Let's begin with the target, a response regulator of a zinc sigma-54-dependent two-component system from Fulvivirga.

Target sequence: MEAVKKQPDTLKLEIVKEEKKLKFFVVDDDEYFNNIVKSYIKRIGEEINIQVETRCFLNGNDCIRKITTNPDFVILDFYLDENNDITLTGYDVLEKIKKYNSDIRVIIISQMHEWENFEEEFMKFGASGFLKKDDELYDNLKKMITDSDIDLL

Starting binder sequence: SERLERELERLQRKLERFEERAAASGDTSEAGKERAFDISALAFVLRQAQFVVENGFPDKFLRQVLKSARRLVREIEAQ

This is the structural model for those sequences.
């Protein structure tokens, strides 16, 4: 069933992902949490045999300054704990990313337990997914990455 | 705080007026569709603000969400 036809480059298509790299931005004002998510993404990549690159930001403004490097995913704390008037809010970041490139998958991450009430609305305004900051985060993040049809070339 | 909650209520009333005017106009042009989307974005942000109040989260979160709401109101009023 699995025909391997092949041009010389067919092996590269079938091999999958030695060259494929998924690029993640993680945006959270808690540096310790950013490092946890980065570690999870690395471990997931090893488990499902994909290369990953992860860049962390402590605020939305720095994330937006680098958005033109076109990450595949942005994991965004929607309620960024910031304390000055020039800081972008989580909604501002989501809006700016989707206006720049709607193919960037923005995943909202939050501590709020009632996020299920807002999941449909987040999707309406451009989010591609929603994660809780809880004990299931690793498994849910892995499922999200896997379900995103990582087999995309 | 009570001041931030009064502001939330004021912005919710502005949202209601925007929704009434949009419904009455029936504008189906591209500009009308953009305005309707901006109004729905304001509604979403104000629901987040209400959620913050109802669950007792710190005022800094309410201030941030209301900041987004104020920006959206200004943009809608400028159209």

Every structure and every ranking in what follows is the output of a structure prediction model, and none of it has been measured.

### Step 1: Val52→Met

The first substitution replaces Val52, on the binder's second helix, with methionine. The prediction ranks it worse, so the starting design remains the template. In that design Val52 makes only light contact with the target's Tyr79 and Met112. With methionine there, the model can't settle on a reliable placement, so there are no new contacts to compare. Methionine is longer and more flexible than valine, and perhaps this spot has little room for the extra length.

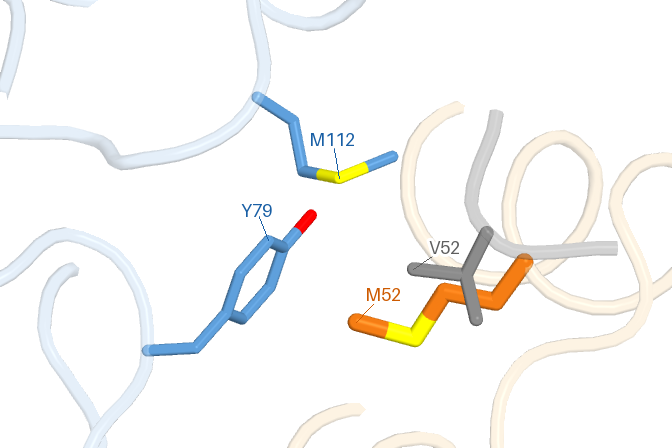
Close-up of Val52→Met on the binder, with target residues Tyr79 and Met112. Throughout, dashed lines are the polar contacts of just the one model drawn; the text goes by what most predictions agree on, which may be fewer bonds.

### Step 2: Lys67→Arg and Leu72→Tyr

Two substitutions arrive together on the third helix, and the pair ranks worse than the template, which stays as it was. The side chain of Lys67 hydrogen-bonds to the target's backbone at Asp85 and Thr87, and also lies against Asp85. Leu72 lightly touches Tyr91 and Glu95. The model gives no trustworthy pose for the double variant. Arginine keeps the positive charge but is a bulkier group, and it may not fit where lysine does. Tyrosine is also larger than leucine, and this step can't separate the two.

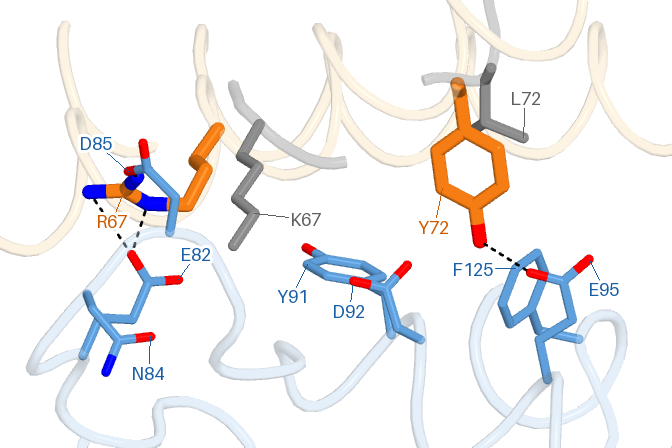
Close-up of Lys67→Arg and Leu72→Tyr on the binder, with target residues including Asp85, Tyr91 and Glu95.

### Step 3: Lys60→Ser and Ser68→Asn

Here Lys60 becomes serine and Ser68 becomes asparagine, both on the third helix. This pair is also predicted to be worse, and the template is unchanged. Lys60 has little to lose, with only a faint contact to the target's Asp81. Ser68 does more, hydrogen-bonding to Thr89. Asparagine is polar too, so polarity alone doesn't secure the position; its greater size may be the difficulty. Once more the variant's placement is too uncertain to read, and the two changes can't be told apart.

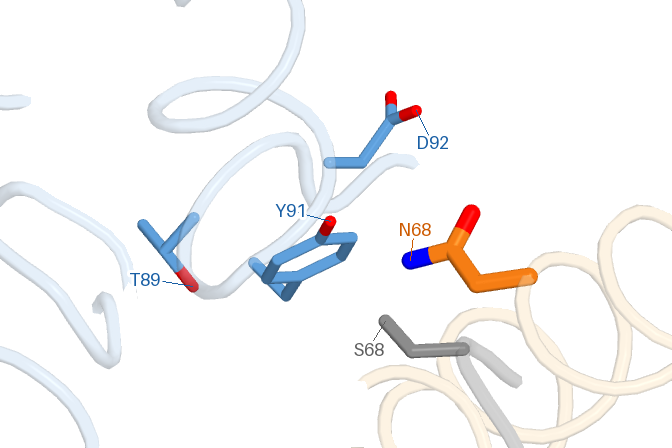
Close-up of Ser68→Asn on the binder, with target residues Thr89, Tyr91 and Asp92.

### Step 4: Val52→Leu and Ser68→Glu

Both positions have come up before, now with different side chains: leucine at 52 and glutamate at 68. The combination ranks worse, and the starting design is still the template. Val52 again gives up its slight contact with Tyr79 and Met112, and Ser68 its hydrogen bond to Thr89, while the model offers no dependable pose in exchange. One plausible reason is charge: the target has Asp92 and Glu95 in this region, a poor setting for another negative group. Leucine's share in the result stays unknown.

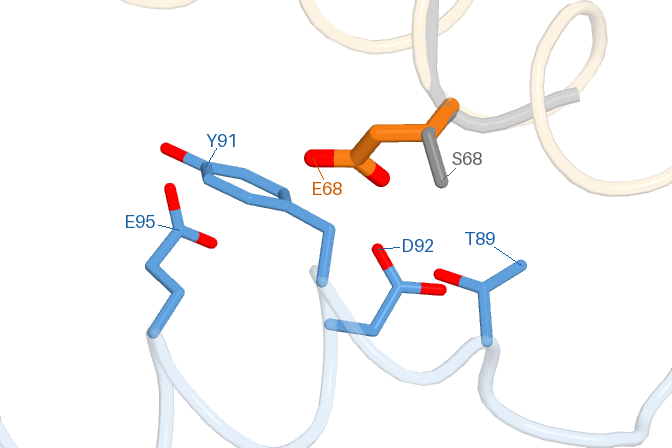
Close-up of Ser68→Glu, laid onto the earlier design's pose, with target residues Thr89, Tyr91, Asp92 and Glu95.

### Step 5: Phe61→Tyr and Val65→Asn

Now two neighbours on the third helix change, both facing the target's Tyr79. The double variant ranks far better, and both substitutions go into the template. Phe61 rests on Tyr79; Tyr61 keeps that contact and adds Met112. Val65 also sits against Tyr79, but Asn65 hydrogen-bonds to it. A likely reading is that polar groups suit the surroundings of a tyrosine, which has a hydroxyl of its own. How the gain divides between the two is not shown. Elsewhere, the binder's Ala41 now meets Tyr91, and its Asp38 ends up close to the target's Glu95, negative beside negative.

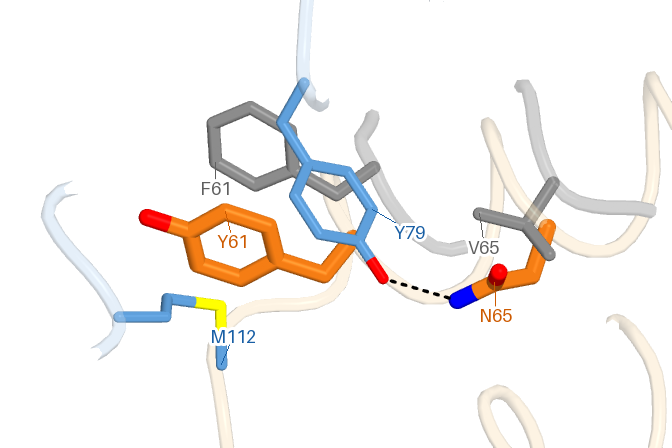
Close-up of Phe61→Tyr and Val65→Asn on the binder, with target residues Tyr79 and Met112.

### Step 6: Asp38→Asn and Ala41→Gly

On the second helix, Asp38 becomes asparagine and Ala41 becomes glycine. Together they rank better than the template, and both are carried forward. Asp38 was the residue crowding Glu95 with a like charge; Asn38 is neutral and only grazes Glu95 and Lys99. Removing that repulsion is a reasonable explanation, though not an isolated one. Gly41 has less to offer than alanine, and its contacts with Tyr91 and Phe125 become slight. Around them, the binder's Glu34 forms a salt bridge with Lys99, Phe37 also reaches Lys99, and Phe44 reaches Phe78.

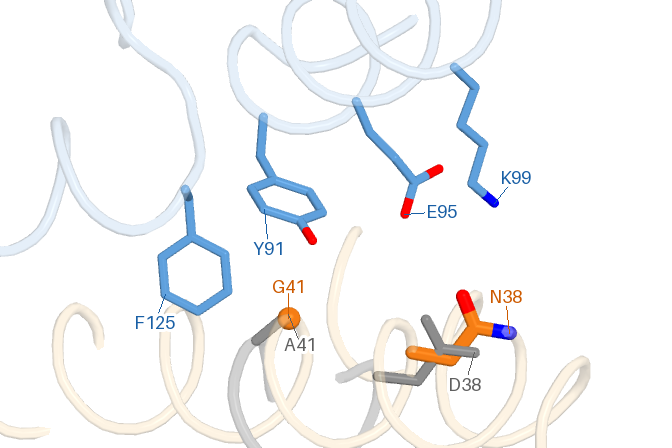
Close-up of Asp38→Asn and Ala41→Gly on the binder, with target residues Tyr91, Glu95, Lys99 and Phe125.

### Step 7: Glu34→Gly

This single substitution removes the side chain that has just formed the salt bridge with Lys99. The predicted ranking hardly moves, and the template keeps its glutamate. Gly34 has no lasting contact with the target, and Phe37 lets go of Lys99 as well. Other contacts shift in return: Gln48 hydrogen-bonds to Tyr79, Gln64 meets Leu80, and Phe44 trades Phe78 for Phe118. The inference is that this salt bridge contributes little, perhaps because it lies at the edge, where water competes for charged groups.

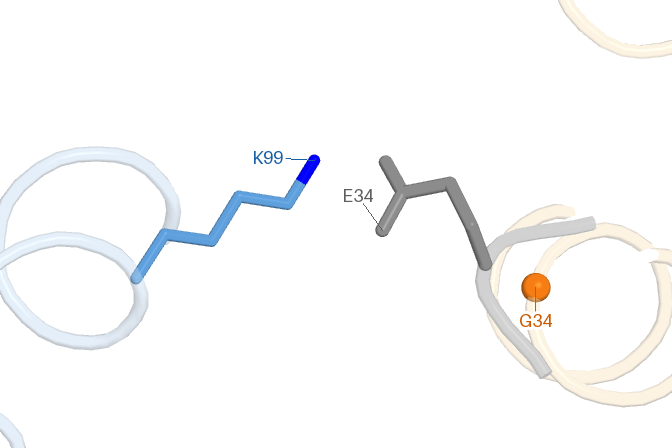
Close-up of Glu34→Gly on the binder, with target residue Lys99.

### Step 8: Gln48→Leu

In the middle of the second helix, polar Gln48 becomes greasy leucine. It ranks better, and Leu48 joins the template. Glutamine already lies against Trp115 and Phe118; leucine keeps both and adds Phe78. All three are aromatic, so a hydrophobic side chain is the more natural partner, and this time a single substitution carries the result. It comes even though Glu34 loses its salt bridge with Lys99, and Phe37 and Phe44 lose their contacts with Lys99 and Phe78. Arg71, meanwhile, now lies against Asp92.

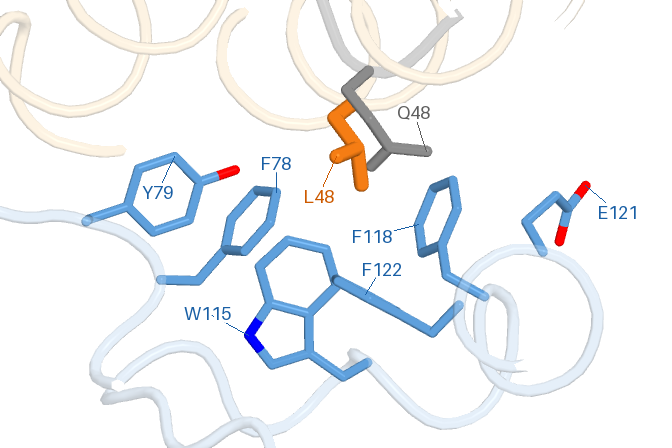
Close-up of Gln48→Leu on the binder, with target residues including Phe78, Trp115 and Phe118.

### Step 9: Glu9→Arg and Asn65→Ala

One substitution is far from the target, on the first helix; the other is at the centre of the third. The pair ranks worse, and the template stands. Residue 9 has no steady contact with the target as glutamate or as arginine. Asn65 is different: it hydrogen-bonds to Tyr79 and rests against it, and Ala65 does neither. The lost hydrogen bond is the likelier cause, though this step alone can't prove it. Arg63 also loses its salt bridge with Glu82, while Phe37 picks up Glu95 and Lys99.

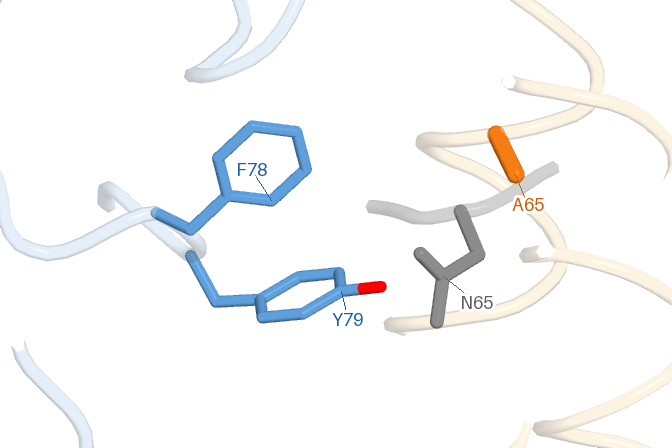
Close-up of Asn65→Ala on the binder, with target residues Phe78 and Tyr79.

### Step 10: Leu48→Phe

Back to position 48, where leucine gives way to phenylalanine. The prediction is far worse, and Leu48 stays in the template. On contacts alone that is surprising: Phe48 keeps Phe78, Trp115 and Phe118 and adds Tyr79 and Met112. The one listed loss is Arg71 against Asp92, which hardly seems enough. More contact is evidently not the same as a better fit, and the larger ring may simply be too big for the space.

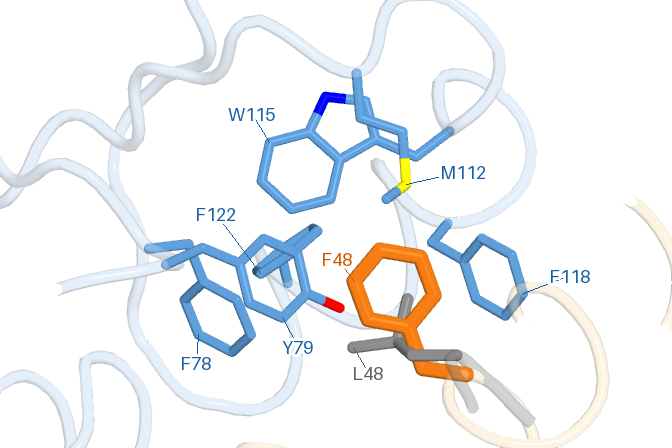
Close-up of Leu48→Phe on the binder, with target residues including Phe78, Tyr79, Met112, Trp115 and Phe118.

### Step 11: Tyr61→Leu and Leu72→Glu

On the third helix, Tyr61 loses its aromatic ring and Leu72 gains a negative charge. This double variant falls far below the template, which is kept. Leu61 still touches Tyr79 and Met112, so the contacts there barely register the change. At 72 the difference is plain: leucine sits against Tyr91, whereas glutamate comes close to Glu95. Like charges repel, which probably accounts for part of the drop, but the share due to Tyr61 remains open.

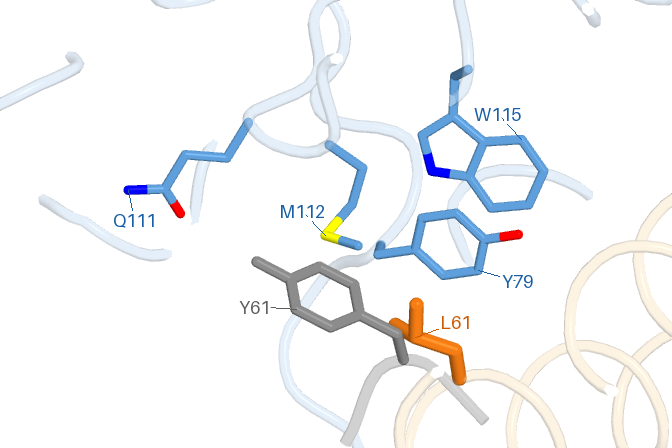
Close-up of Tyr61→Leu on the binder, with target residues Tyr79, Gln111, Met112 and Trp115.

### Step 12: Leu48→Glu and Phe51→Leu

Two neighbours on the second helix change: Leu48 to glutamate, Phe51 to leucine. The result ranks worse, and neither is kept. Leu48 had touched Phe78, Trp115 and Phe118; Glu48 touches only Phe122. Phe51 had met Glu114 and Phe118, and Leu51 keeps just Phe118. A charged group among aromatic side chains is an uneasy match, so position 48 is a fair suspect, but the smaller side chain at 51 could contribute too.

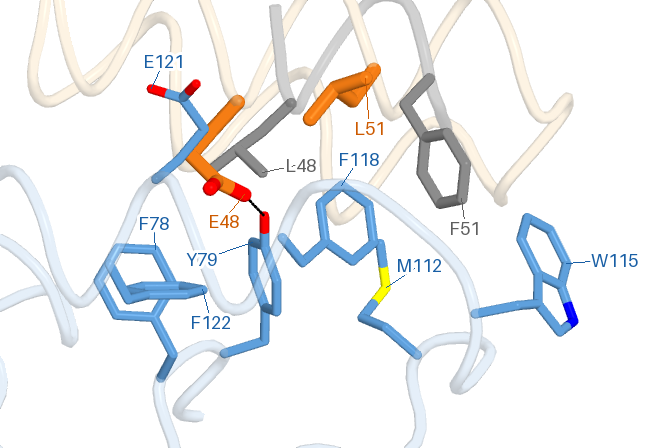
Close-up of Leu48→Glu and Phe51→Leu on the binder, with target residues including Phe78, Trp115, Phe118 and Phe122.

### Step 13: Tyr61→Met and Gln64→Arg

Tyr61 now becomes methionine, and Gln64, one turn along the helix, becomes arginine. The pair ranks far worse, and the template holds. Met61 touches the same two residues as tyrosine, Tyr79 and Met112. Arg64 even looks richer than glutamine: its side chain hydrogen-bonds to the backbone of Tyr79 and Leu80, and it forms a salt bridge with Asp81. Against that, Arg63 loses its salt bridge with Glu82. The contacts don't account for so large a fall, and neither substitution can be singled out.

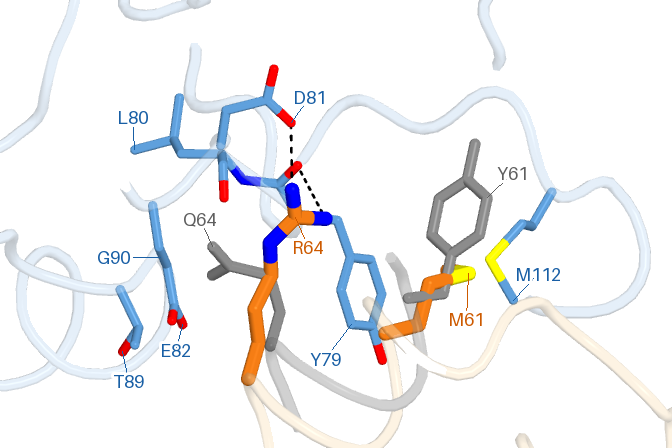
Close-up of Tyr61→Met and Gln64→Arg on the binder, with target residues including Tyr79, Leu80, Asp81, Glu82 and Met112.

### Step 14: Glu9→Arg

This substitution, seen earlier alongside Asn65→Ala, now stands alone. It ranks level with the template, which doesn't change. Neither side chain has a steady contact with the target, so reversing the charge has little to act on. The step also sheds light backwards: since arginine at 9 is neutral by itself, the earlier loss points more firmly to Asn65.

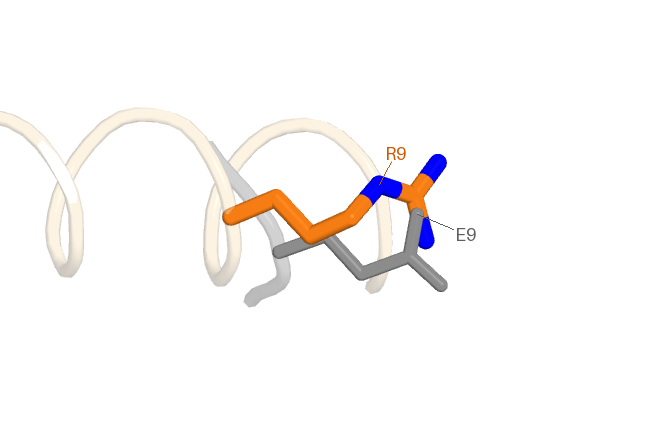
Close-up of Glu9→Arg on the binder, with no target residue near enough to be drawn.

### Step 15: Ser68→Leu and Leu72→Glu

Ser68 becomes leucine while Leu72 again becomes glutamate. The prediction is far worse, and the template is untouched. Leu68 still lies against Tyr91 but can't keep serine's hydrogen bond to Thr89. Glu72 does hydrogen-bond to Tyr91, yet it sits near Glu95 with the same charge. Either change could hurt. Nearby, Gln64 loses its bond to the backbone of Leu80, and Arg63 its salt bridge with Glu82.

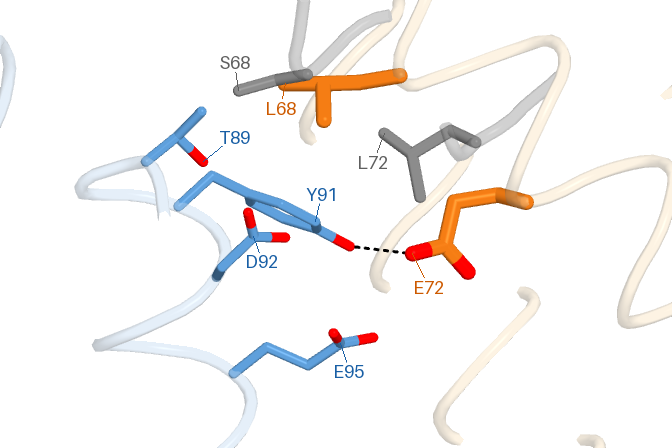
Close-up of Ser68→Leu and Leu72→Glu on the binder, with target residues Thr89, Tyr91, Asp92 and Glu95.

### Step 16: Phe51→Gln and Phe57→Tyr

The last pair alters Phe51 on the second helix and Phe57 in the loop after it. The ranking is about the same, so the template keeps both phenylalanines. Gln51 holds on to Phe118 and swaps Glu114 for Trp115. Tyr57 touches Met112 and Glu114, just as phenylalanine does. With the contacts so similar, a flat result is unsurprising, and the edge of the site seems to accept some polarity here.

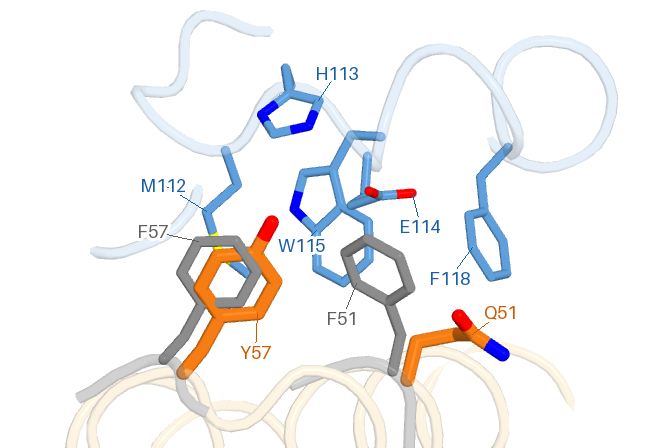
Close-up of Phe51→Gln and Phe57→Tyr on the binder, with target residues including Met112, Glu114, Trp115 and Phe118.

### The final design

The best design is therefore the template left by step 8. It carries Asp38→Asn, Ala41→Gly, Gln48→Leu, Phe61→Tyr and Val65→Asn, and is predicted to rank far better than the start.

Final binder sequence: SERLERELERLQRKLERFEERAAASGDTSEAGKERAFNISGLAFVLRLAQFVVENGFPDKYLRQNLKSARRLVREIEAQ

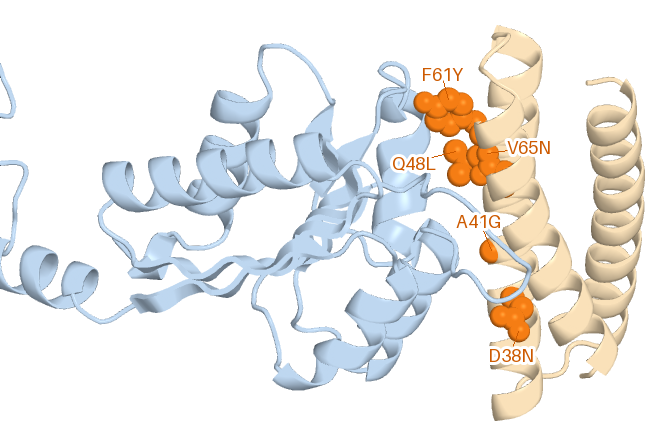
The whole final complex, target in pale blue and binder in pale orange, with the side chains that differ from the starting design as orange spheres.

### What this target wants from a binder

The predictions favor a second helix that sets hydrophobic side chains against the target's aromatic patch. Position 48 is the clearest case: leucine beats glutamine, phenylalanine is far too much, and glutamate fares badly in a pair. Phe44 and Phe37 lie against the same face, though neither was varied. Position 51 looks more forgiving, since glutamine is tolerated there alongside Tyr57. Val52 is best left alone.

On the third helix, the predictions favor polar groups around Tyr79. Asn65 has the firmest support. Tyr61 came in with it, and leucine or methionine there appears only in pairs that do far worse. Gln64 and Lys67 hydrogen-bond to the target's backbone, and Ser68 to Thr89; every replacement tried at these three sits in a losing pair, so keeping them is prudent rather than proven. The same holds for Leu72 against Tyr91.

Charge needs care. Asp92 and Glu95 suit a positive partner such as Arg71, and Arg47 pairs with Glu121, though neither arginine was tested. Negative side chains near Glu95 are best avoided: neutralizing Asp38 was part of a gain, and Glu72 part of two large losses. Salt bridges at the rim, like that of Glu34, seem to add little, and a richer list of contacts is no guarantee of a better rank.